Studying a Minibinder Interface on a Luciferase-like Protein

An arginine on a strand gives this target site its character: it is a positive charge with tyrosines and greasy side chains for company. A binder here has to deal with both the charge and the grease. The target is a luciferase-like domain-containing protein from Chloroflexota, and the binder is a minibinder of 87 residues. Nothing here comes from the bench: the structures are modelled, and each effect is called from a structure prediction model's own rating of the interface.

Target sequence: MLELAGAIADGVLLSWTAASYLDQAIQLVRDGANKAGRDPSEVDISGYLRVVVTDDLEAGRDSLQREIARYAGGGHYQSYFRNTGFDAEMVGAQAARDHSDNPATAAAISVNMQSELGVVGPAEVCRARIEELRGMGLTKPVIAPLTVGDTKDSYERTIKALAL
Starting binder sequence: MKKKKYVLAVDMFPLDEVDDEDDADIDVDESKIEWLKELTEEEAKKVKKLFKTEPFLILLKILLEKFGSVKLEPEGGFLAIYYEVEQ

The two are predicted to dock like this:
């Protein structure tokens, strides 16, 4: 539980945390630290963000959709996504996965789920979004770049835009 | 050394569930790669698969050309990538 991690851990790693849940998740960590008598600033809050800097928004969304779909096919991430606001998406993804229909699995990942779980857009849009998440308390954003078009070009574009 | 605003990493999950065998034709100088911890048996298995993938090798090549060397460390299902920035 996030509250326990705030009470006893030196850092918390957030993965696949929806932006709409991020404020609550961070507050739970901070509440745990406070209850344990710790300064909440002693707990480093890291989060893995899937990011692609691109002007081709449709291709960017498709790339993020496929990345989410890799996790939607089973395991603990299915249950996690269902419990954090994406039950309908996971029902559809599981049904498609049960029939080994990879395109249908990806198609089950809604635009809203994509906007909650990743960062896609022109350089200024991506930088602004990531700084918004940092302002909410994500003290250590960790960038996992995605591919749109040629992978080398896509990675270089994102690395340059974010000054990595 | 310049402190970066962001940290770079790649996702190692779910490499064990991929049936496609893609032998990437990308050559990286592994002597320029330093591991910051000993890998567990499970981590080593995932890293071995990751080093066969084109996207990861492309990223490594970009970083090695730009920074000369990288340091790698598995963290919570991701492989964190560190490098020293000099101007």

The arginine is target Arg50. In the starting model, binder Asp11, on the first strand, forms a salt bridge with it. Neighbouring binder strand residues lie against target Val142 and Ile143, while the binder's second helix covers target Thr151, Lys152, Tyr155 and Glu156. Each round below tests mutations on the reference, meaning the best design so far. Try to guess each outcome before reading on.

Round 1 puts tyrosine in place of Lys5 and glycine in place of Ala9, both on the binder's first strand. Lys5 has no steady target contact; Ala9 packs on target Tyr48 and shares a backbone hydrogen bond with target Ile143. What happens to the interface?

Prediction: the modelled interface improves, and both mutations join the reference. Gly9 keeps the backbone bond to Ile143 but loses the Tyr48 contact, as expected without a side chain. Tyr5 still touches nothing steadily, so the contacts don't explain the gain.

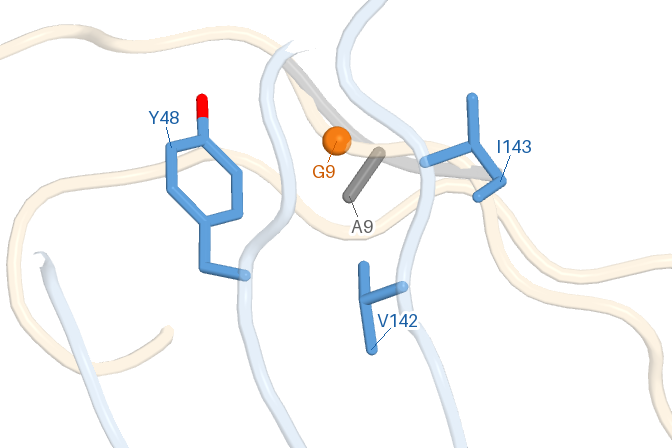
Glycine in place of binder Ala9, with the old side chain in gray, the new residue in orange and target Tyr48, Val142 and Ile143 in blue. Each close-up shows one of several predicted models, with close polar atoms joined by dashes; the text follows the consensus of the predictions, so the two can differ.

Round 2 places methionine in place of Leu8, aspartate in place of Gly9 and tyrosine in place of Phe78. Leu8 packs on target Ile143 and Leu164, Gly9 holds its backbone bond to Ile143, and Phe78, on the fourth strand, packs on target Leu13, Tyr48 and Val142. Better or worse?

Prediction: the modelled interface deteriorates badly, and the reference stands. The model finds no placement it trusts, so new contacts can't be read. Asp9 may be a burden, since it brings a charge next to greasy Ile143, but the three mutations can't be separated.

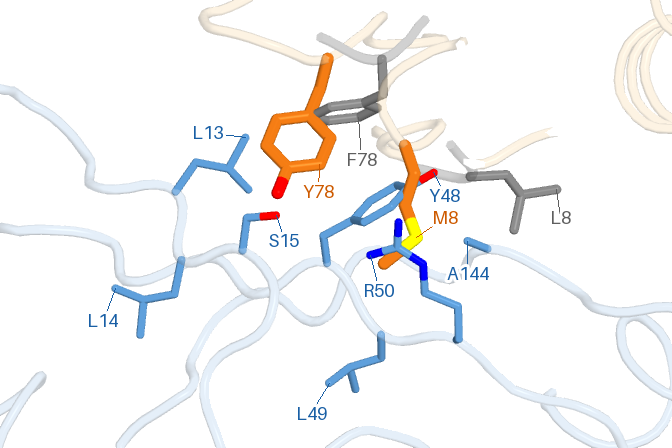
Methionine in place of binder Leu8 and tyrosine in place of Phe78, laid onto the earlier design's pose near target Leu13, Tyr48 and Arg50.

Round 3 tries alanine in place of Leu8, tyrosine in place of Asp11 and arginine in place of Phe78. Leu8 and Phe78 have the contacts just described. Asp11 pairs with target Arg50, hydrogen-bonds to and packs on target Tyr71, and its backbone bonds to target Tyr48. Can the interface absorb this?

Prediction: no, the modelled interface deteriorates by a wide margin, and nothing is carried forward. Again the binder has no reliable placement. A likely factor is that Tyr11 has no negative charge to offer Arg50, though it is not tested alone.

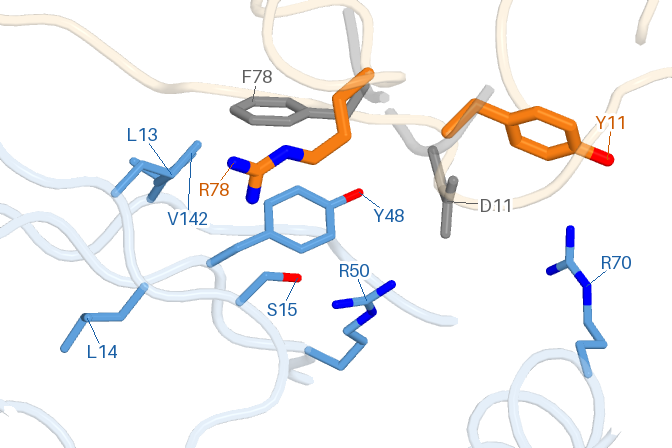
Tyrosine in place of binder Asp11 and arginine in place of Phe78, laid onto the earlier design's pose near target Tyr48, Arg50 and Arg70.

Round 4 turns to the second helix, with isoleucine in place of Leu59 and glutamate in place of Ile62, plus leucine in place of Phe78 on the fourth strand. Leu59 packs on target Pro145 and Tyr155, Ile62 on target Glu156, and Phe78 on Leu13, Tyr48 and Val142. What follows?

Prediction: a steep decline; the modelled interface deteriorates and the reference is unchanged. No dependable contacts emerge. Glu62 would probably sit poorly beside target Glu156, because like charges repel, but its share of the loss is unknown.

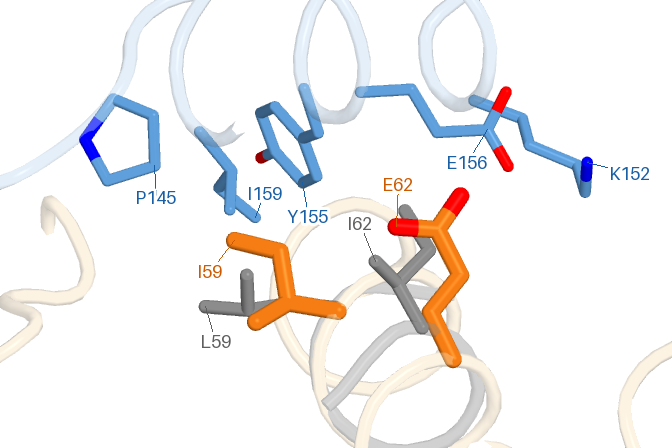
Isoleucine in place of binder Leu59 and glutamate in place of Ile62, laid onto the earlier design's pose near target Pro145, Tyr155 and Glu156.

Round 5 swaps one greasy residue for another three times: phenylalanine in place of Val7, valine in place of Leu8 and methionine in place of Leu59. Val7 packs on target Val142 and shares a backbone bond with Ile143; Leu8 touches Ile143 and Leu164; Leu59 touches Pro145 and Tyr155. Does keeping the grease keep the interface?

Prediction: not here. The modelled interface deteriorates, though less than in the rounds just before, and the reference stays. Phe7 packs on Ile143 and Ile159 without the backbone bond, Val8 moves to Tyr48 and Val142, and Met59 keeps both of its contacts. The missing backbone bond may contribute.

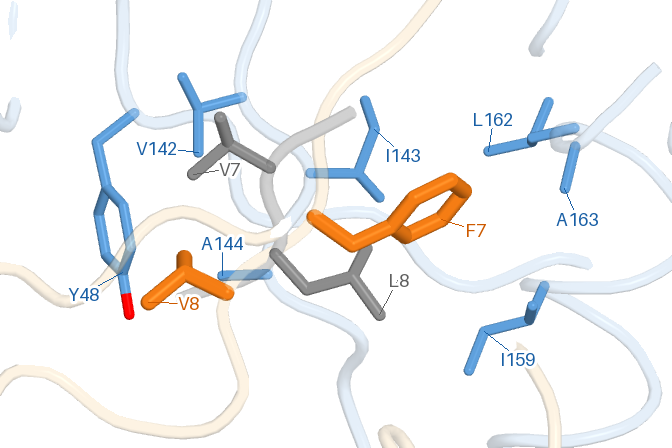
Phenylalanine in place of binder Val7 and valine in place of Leu8, near target Tyr48, Val142, Ile143 and Ile159.

Round 6 combines leucine in place of Val7, methionine in place of Leu8 and lysine in place of Tyr83. Val7 and Leu8 touch what they did in the previous round, and Tyr83, on the fourth strand, packs on target Leu164. Where does this lead?

Prediction: the modelled interface deteriorates sharply, so all three are dropped. The pose is too uncertain to read contacts. Lys83 would bring a charge to a greasy neighbour, which is one plausible cost among three.

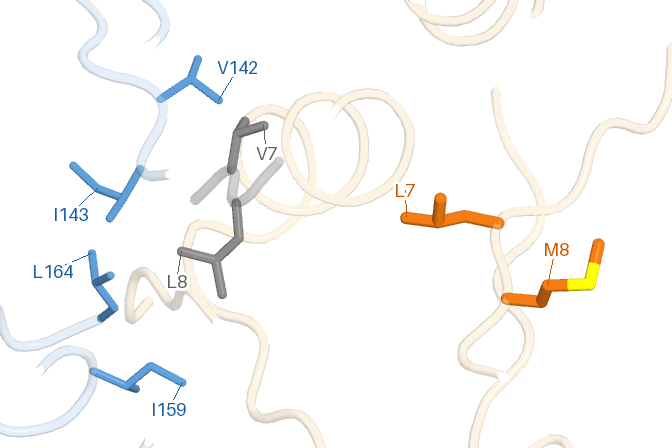
Leucine in place of binder Val7 and methionine in place of Leu8, laid onto the earlier design's pose near target Val142, Ile143 and Leu164.

Round 7 puts methionine in place of Phe13 and leucine in place of Pro14, both in a loop, and tyrosine in place of Phe78. Phe13 packs on target Tyr71, Pro14 on target Arg70, and Phe78 on Leu13, Tyr48 and Val142. Gain or loss?

Prediction: the modelled interface improves, and all three mutations enter the reference. Met13 makes only light contact with Ser15, Tyr71 and Tyr77. Leu14 reaches Tyr71 as well as Arg70, and Tyr78 hydrogen-bonds to Ser15 and Arg50. The wider greasy contact from Leu14 may help, but the credit is shared.

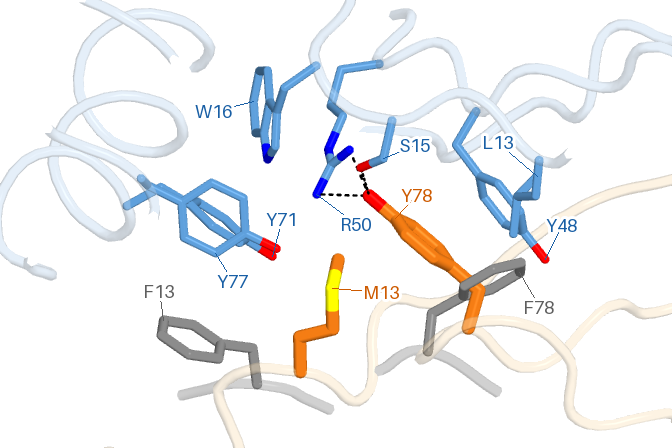
Methionine in place of binder Phe13 and tyrosine in place of Phe78, near target Ser15, Tyr48, Arg50 and Tyr71.

Round 8 sets asparagine in place of Val10 and methionine in place of Ile62. Val10 makes slight contact with target Tyr48, while Ile62 packs on target Lys152, Tyr155 and Glu156. Is this a small disturbance or a large one?

Prediction: large. The modelled interface deteriorates heavily, and the reference holds. With no trustworthy pose, the cause stays open; neither mutation is tested alone.

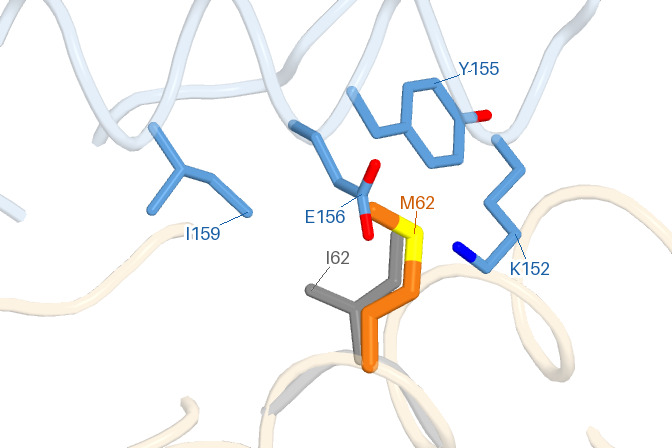
Methionine in place of binder Ile62, laid onto the earlier design's pose near target Lys152, Tyr155 and Glu156.

Round 9 returns to the loop with isoleucine in place of Met13 and arginine in place of Leu14, and adds leucine in place of Tyr78. Met13 lightly touches Ser15, Tyr71 and Tyr77; Leu14 packs on Arg70 and Tyr71; Tyr78 bonds to Ser15 and Arg50 and packs on both and on Tyr48. What is the verdict?

Prediction: much weaker. The modelled interface deteriorates and the reference remains. Ile13 packs on Tyr71, and Leu78 keeps only Tyr48. Arg14 still packs on Arg70 and Tyr71, but repulsion from Arg70 is a likely cost. Asp11 also loses its salt bridge with Arg50.

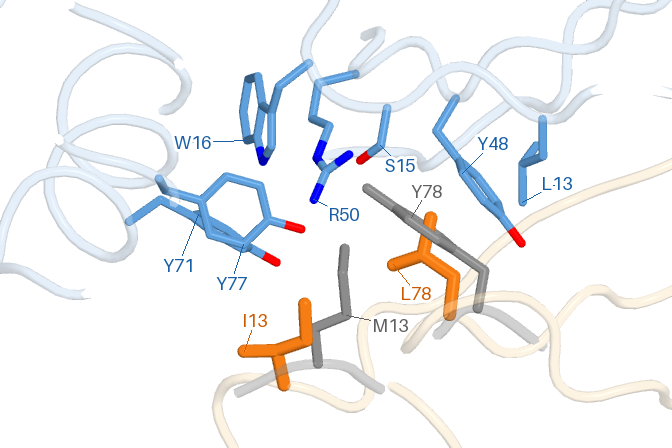
Isoleucine in place of binder Met13 and leucine in place of Tyr78, near target Ser15, Tyr48, Arg50 and Tyr71.

Round 10 changes three fourth-strand positions: lysine in place of Tyr78, leucine in place of Ala80 and phenylalanine in place of Tyr83. Tyr78 has the contacts just listed, Ala80 grazes target Tyr48, and Tyr83 packs on Leu164. How does the trade come out?

Prediction: the modelled interface improves, and the reference takes all three. Lys78 packs on Tyr48 despite lying near the like charge of Arg50. Leu80 lightly touches Leu13 and Val142, and Phe83 packs on Ala163. Binder Leu63 and Phe67 now reach target Ile159, so added greasy contact may outweigh the lost hydrogen bonds.

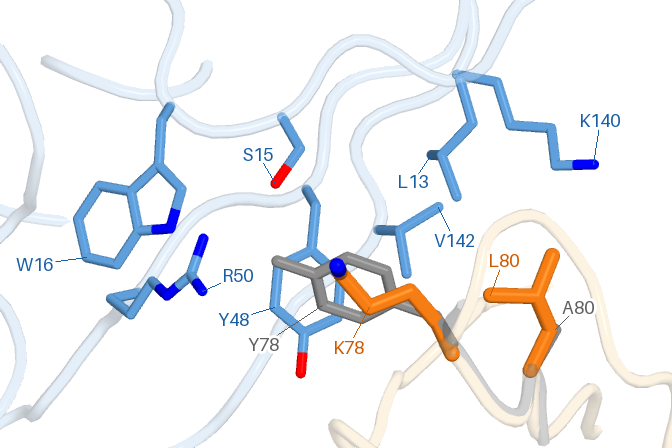
Lysine in place of binder Tyr78 and leucine in place of Ala80, near target Leu13, Tyr48, Arg50 and Val142.

Round 11 introduces alanine in place of both Gly9 and Asp11, and methionine in place of Lys78. Gly9 makes backbone bonds to Tyr48 and Ile143; Asp11 pairs with Arg50 and bonds to Tyr71, though it also lies near the like charge of target Glu67; Lys78 packs on Tyr48. Does the site tolerate it?

Prediction: poorly. The modelled interface deteriorates greatly, the pose shifts, and the reference is kept. Ala9 packs on Tyr48 and keeps the Ile143 bond, and Met78 still packs on Tyr48. Ala11 has no steady contact; with no charge to pair with Arg50, it is a likely weak point.

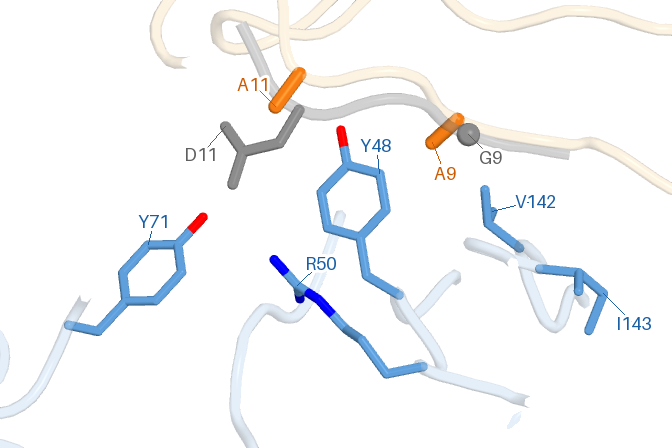
Alanine in place of binder Gly9 and Asp11, near target Tyr48, Arg50, Tyr71 and Ile143.

Round 12 tests valine in place of Leu8, methionine in place of Leu59 and glutamate in place of Lys78. Leu8 now packs on Ile143 and Ile159, Leu59 on Pro145 and Tyr155, and Lys78 on Tyr48, close to Arg50. Might a negative charge at 78 suit this arginine?

Prediction: the modelled interface deteriorates severely, and the reference stays put. Glu78 packs on Leu13 and Tyr48, with no pairing to Arg50 seen. Met59 keeps its contacts, while Val8 only grazes Val142, Ile143 and Pro145. The smaller valine probably fills less space than leucine.

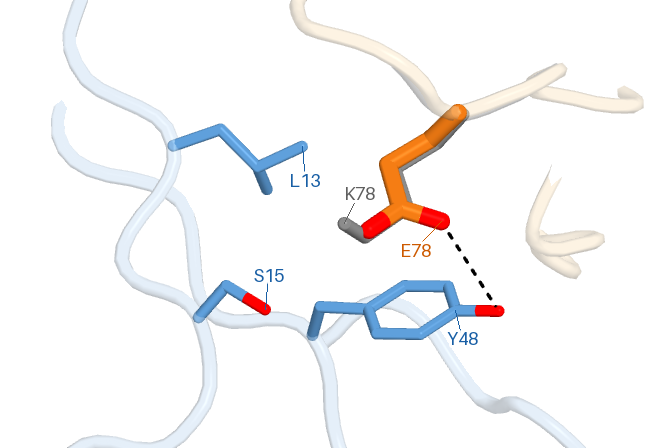
Glutamate in place of binder Lys78, near target Leu13, Ser15 and Tyr48.

Round 13 brings lysine in place of Tyr5, phenylalanine in place of Tyr6 and glutamate in place of Pro55. Tyr5 has no steady contact, Tyr6 packs on target Ala163, and Pro55, on the second helix, grazes Thr151 and Tyr155. Up or down?

Prediction: the modelled interface improves, and these mutations are carried forward. Phe6 packs on Leu162 as well as Ala163, Glu55 packs on Thr151, and Lys5 stays without contact. Losing tyrosine's polar hydroxyl may suit the greasy patch at position 6.

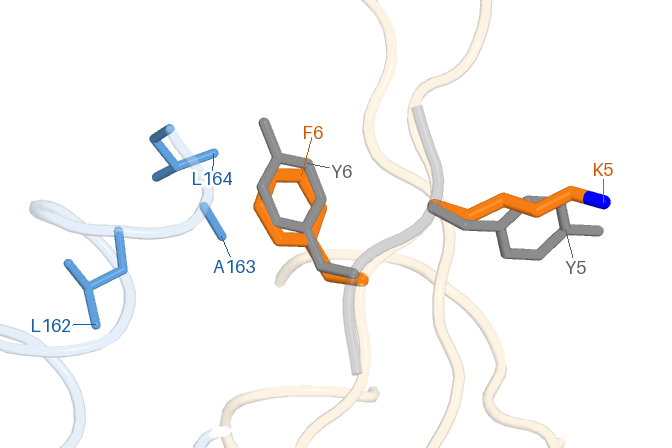
Lysine in place of binder Tyr5 and phenylalanine in place of Tyr6, near target Leu162, Ala163 and Leu164.

Round 14 places proline in place of Ser69, in a loop, and methionine in place of Ile81, on the fourth strand. Neither old residue has a steady target contact. Does it matter?

Prediction: hardly. The modelled interface holds about level, so the reference is not replaced. Neither new residue gains a steady contact, which probably explains the small effect, although a few contacts shift elsewhere.

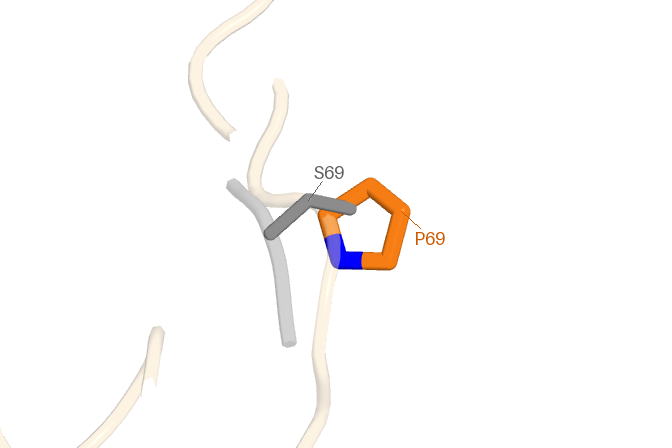
Proline in place of binder Ser69, with no target residue close enough to be drawn.

Round 15 sets glutamate in place of Asp25, tyrosine in place of Glu30 and aspartate in place of Glu75. The first two positions, both in loops, lack steady contacts; Glu75, on the third strand, grazes target Leu13. Any movement?

Prediction: the modelled interface stays roughly unchanged, and the reference is retained. Asp75 still grazes Leu13, and the loop residues still touch nothing steadily. Binder Tyr82 loses a hydrogen bond to target Lys140, with no clear overall effect.

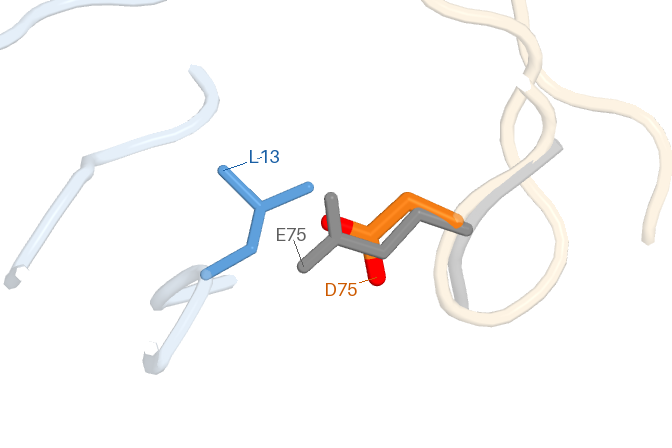
Aspartate in place of binder Glu75, near target Leu13.

The best design overall is the reference set in round 13, and its modelled interface is far better than the starting one.

Final binder sequence: MKKKKFVLGVDMMLLDEVDDEDDADIDVDESKIEWLKELTEEEAKKVKKLFKTEEFLILLKILLEKFGSVKLEPEGGKLLIYFEVEQ

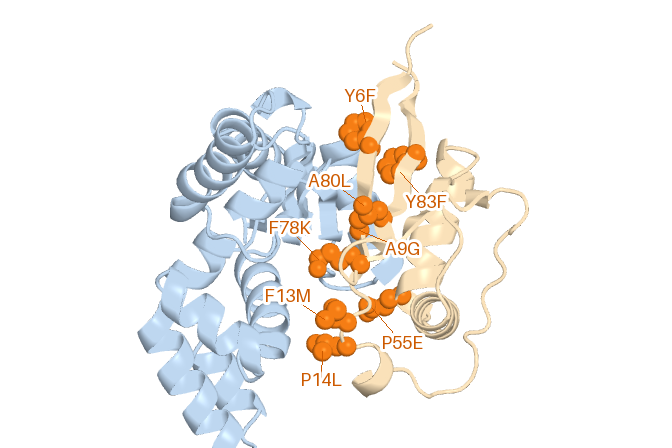
The whole final complex, with the target in pale blue, the binder in pale orange and the side chains that differ from the start as orange spheres.

What does this target want from a binder? The predictions favor an acid at binder position 11, facing target Arg50 and Tyr71: both replacements, tyrosine and alanine, come in rounds that fall steeply. They also favor valine at 7 and leucine at 8 against Val142, Ile143 and Ile159, since every substitute tried there belongs to a losing round. Glycine at 9 fits, with its backbone bond to Ile143. Phenylalanine at 6 and 83 suits the greasy patch around Leu162 and Ala163, and lysine at 83 is best avoided. On the helix, isoleucine at 62 looks worth keeping, as glutamate and methionine both accompany large losses, while leucine at 59 serves Pro145 and Tyr155. In the loop, leucine at 14 is favored over arginine, which faces Arg70.

Position 78 resists a simple rule: tyrosine and then lysine arrive in improving rounds, yet tyrosine also appears in a losing one. Nearly all these mutations came in groups, so each lesson is a lead to test alone, not a settled cause.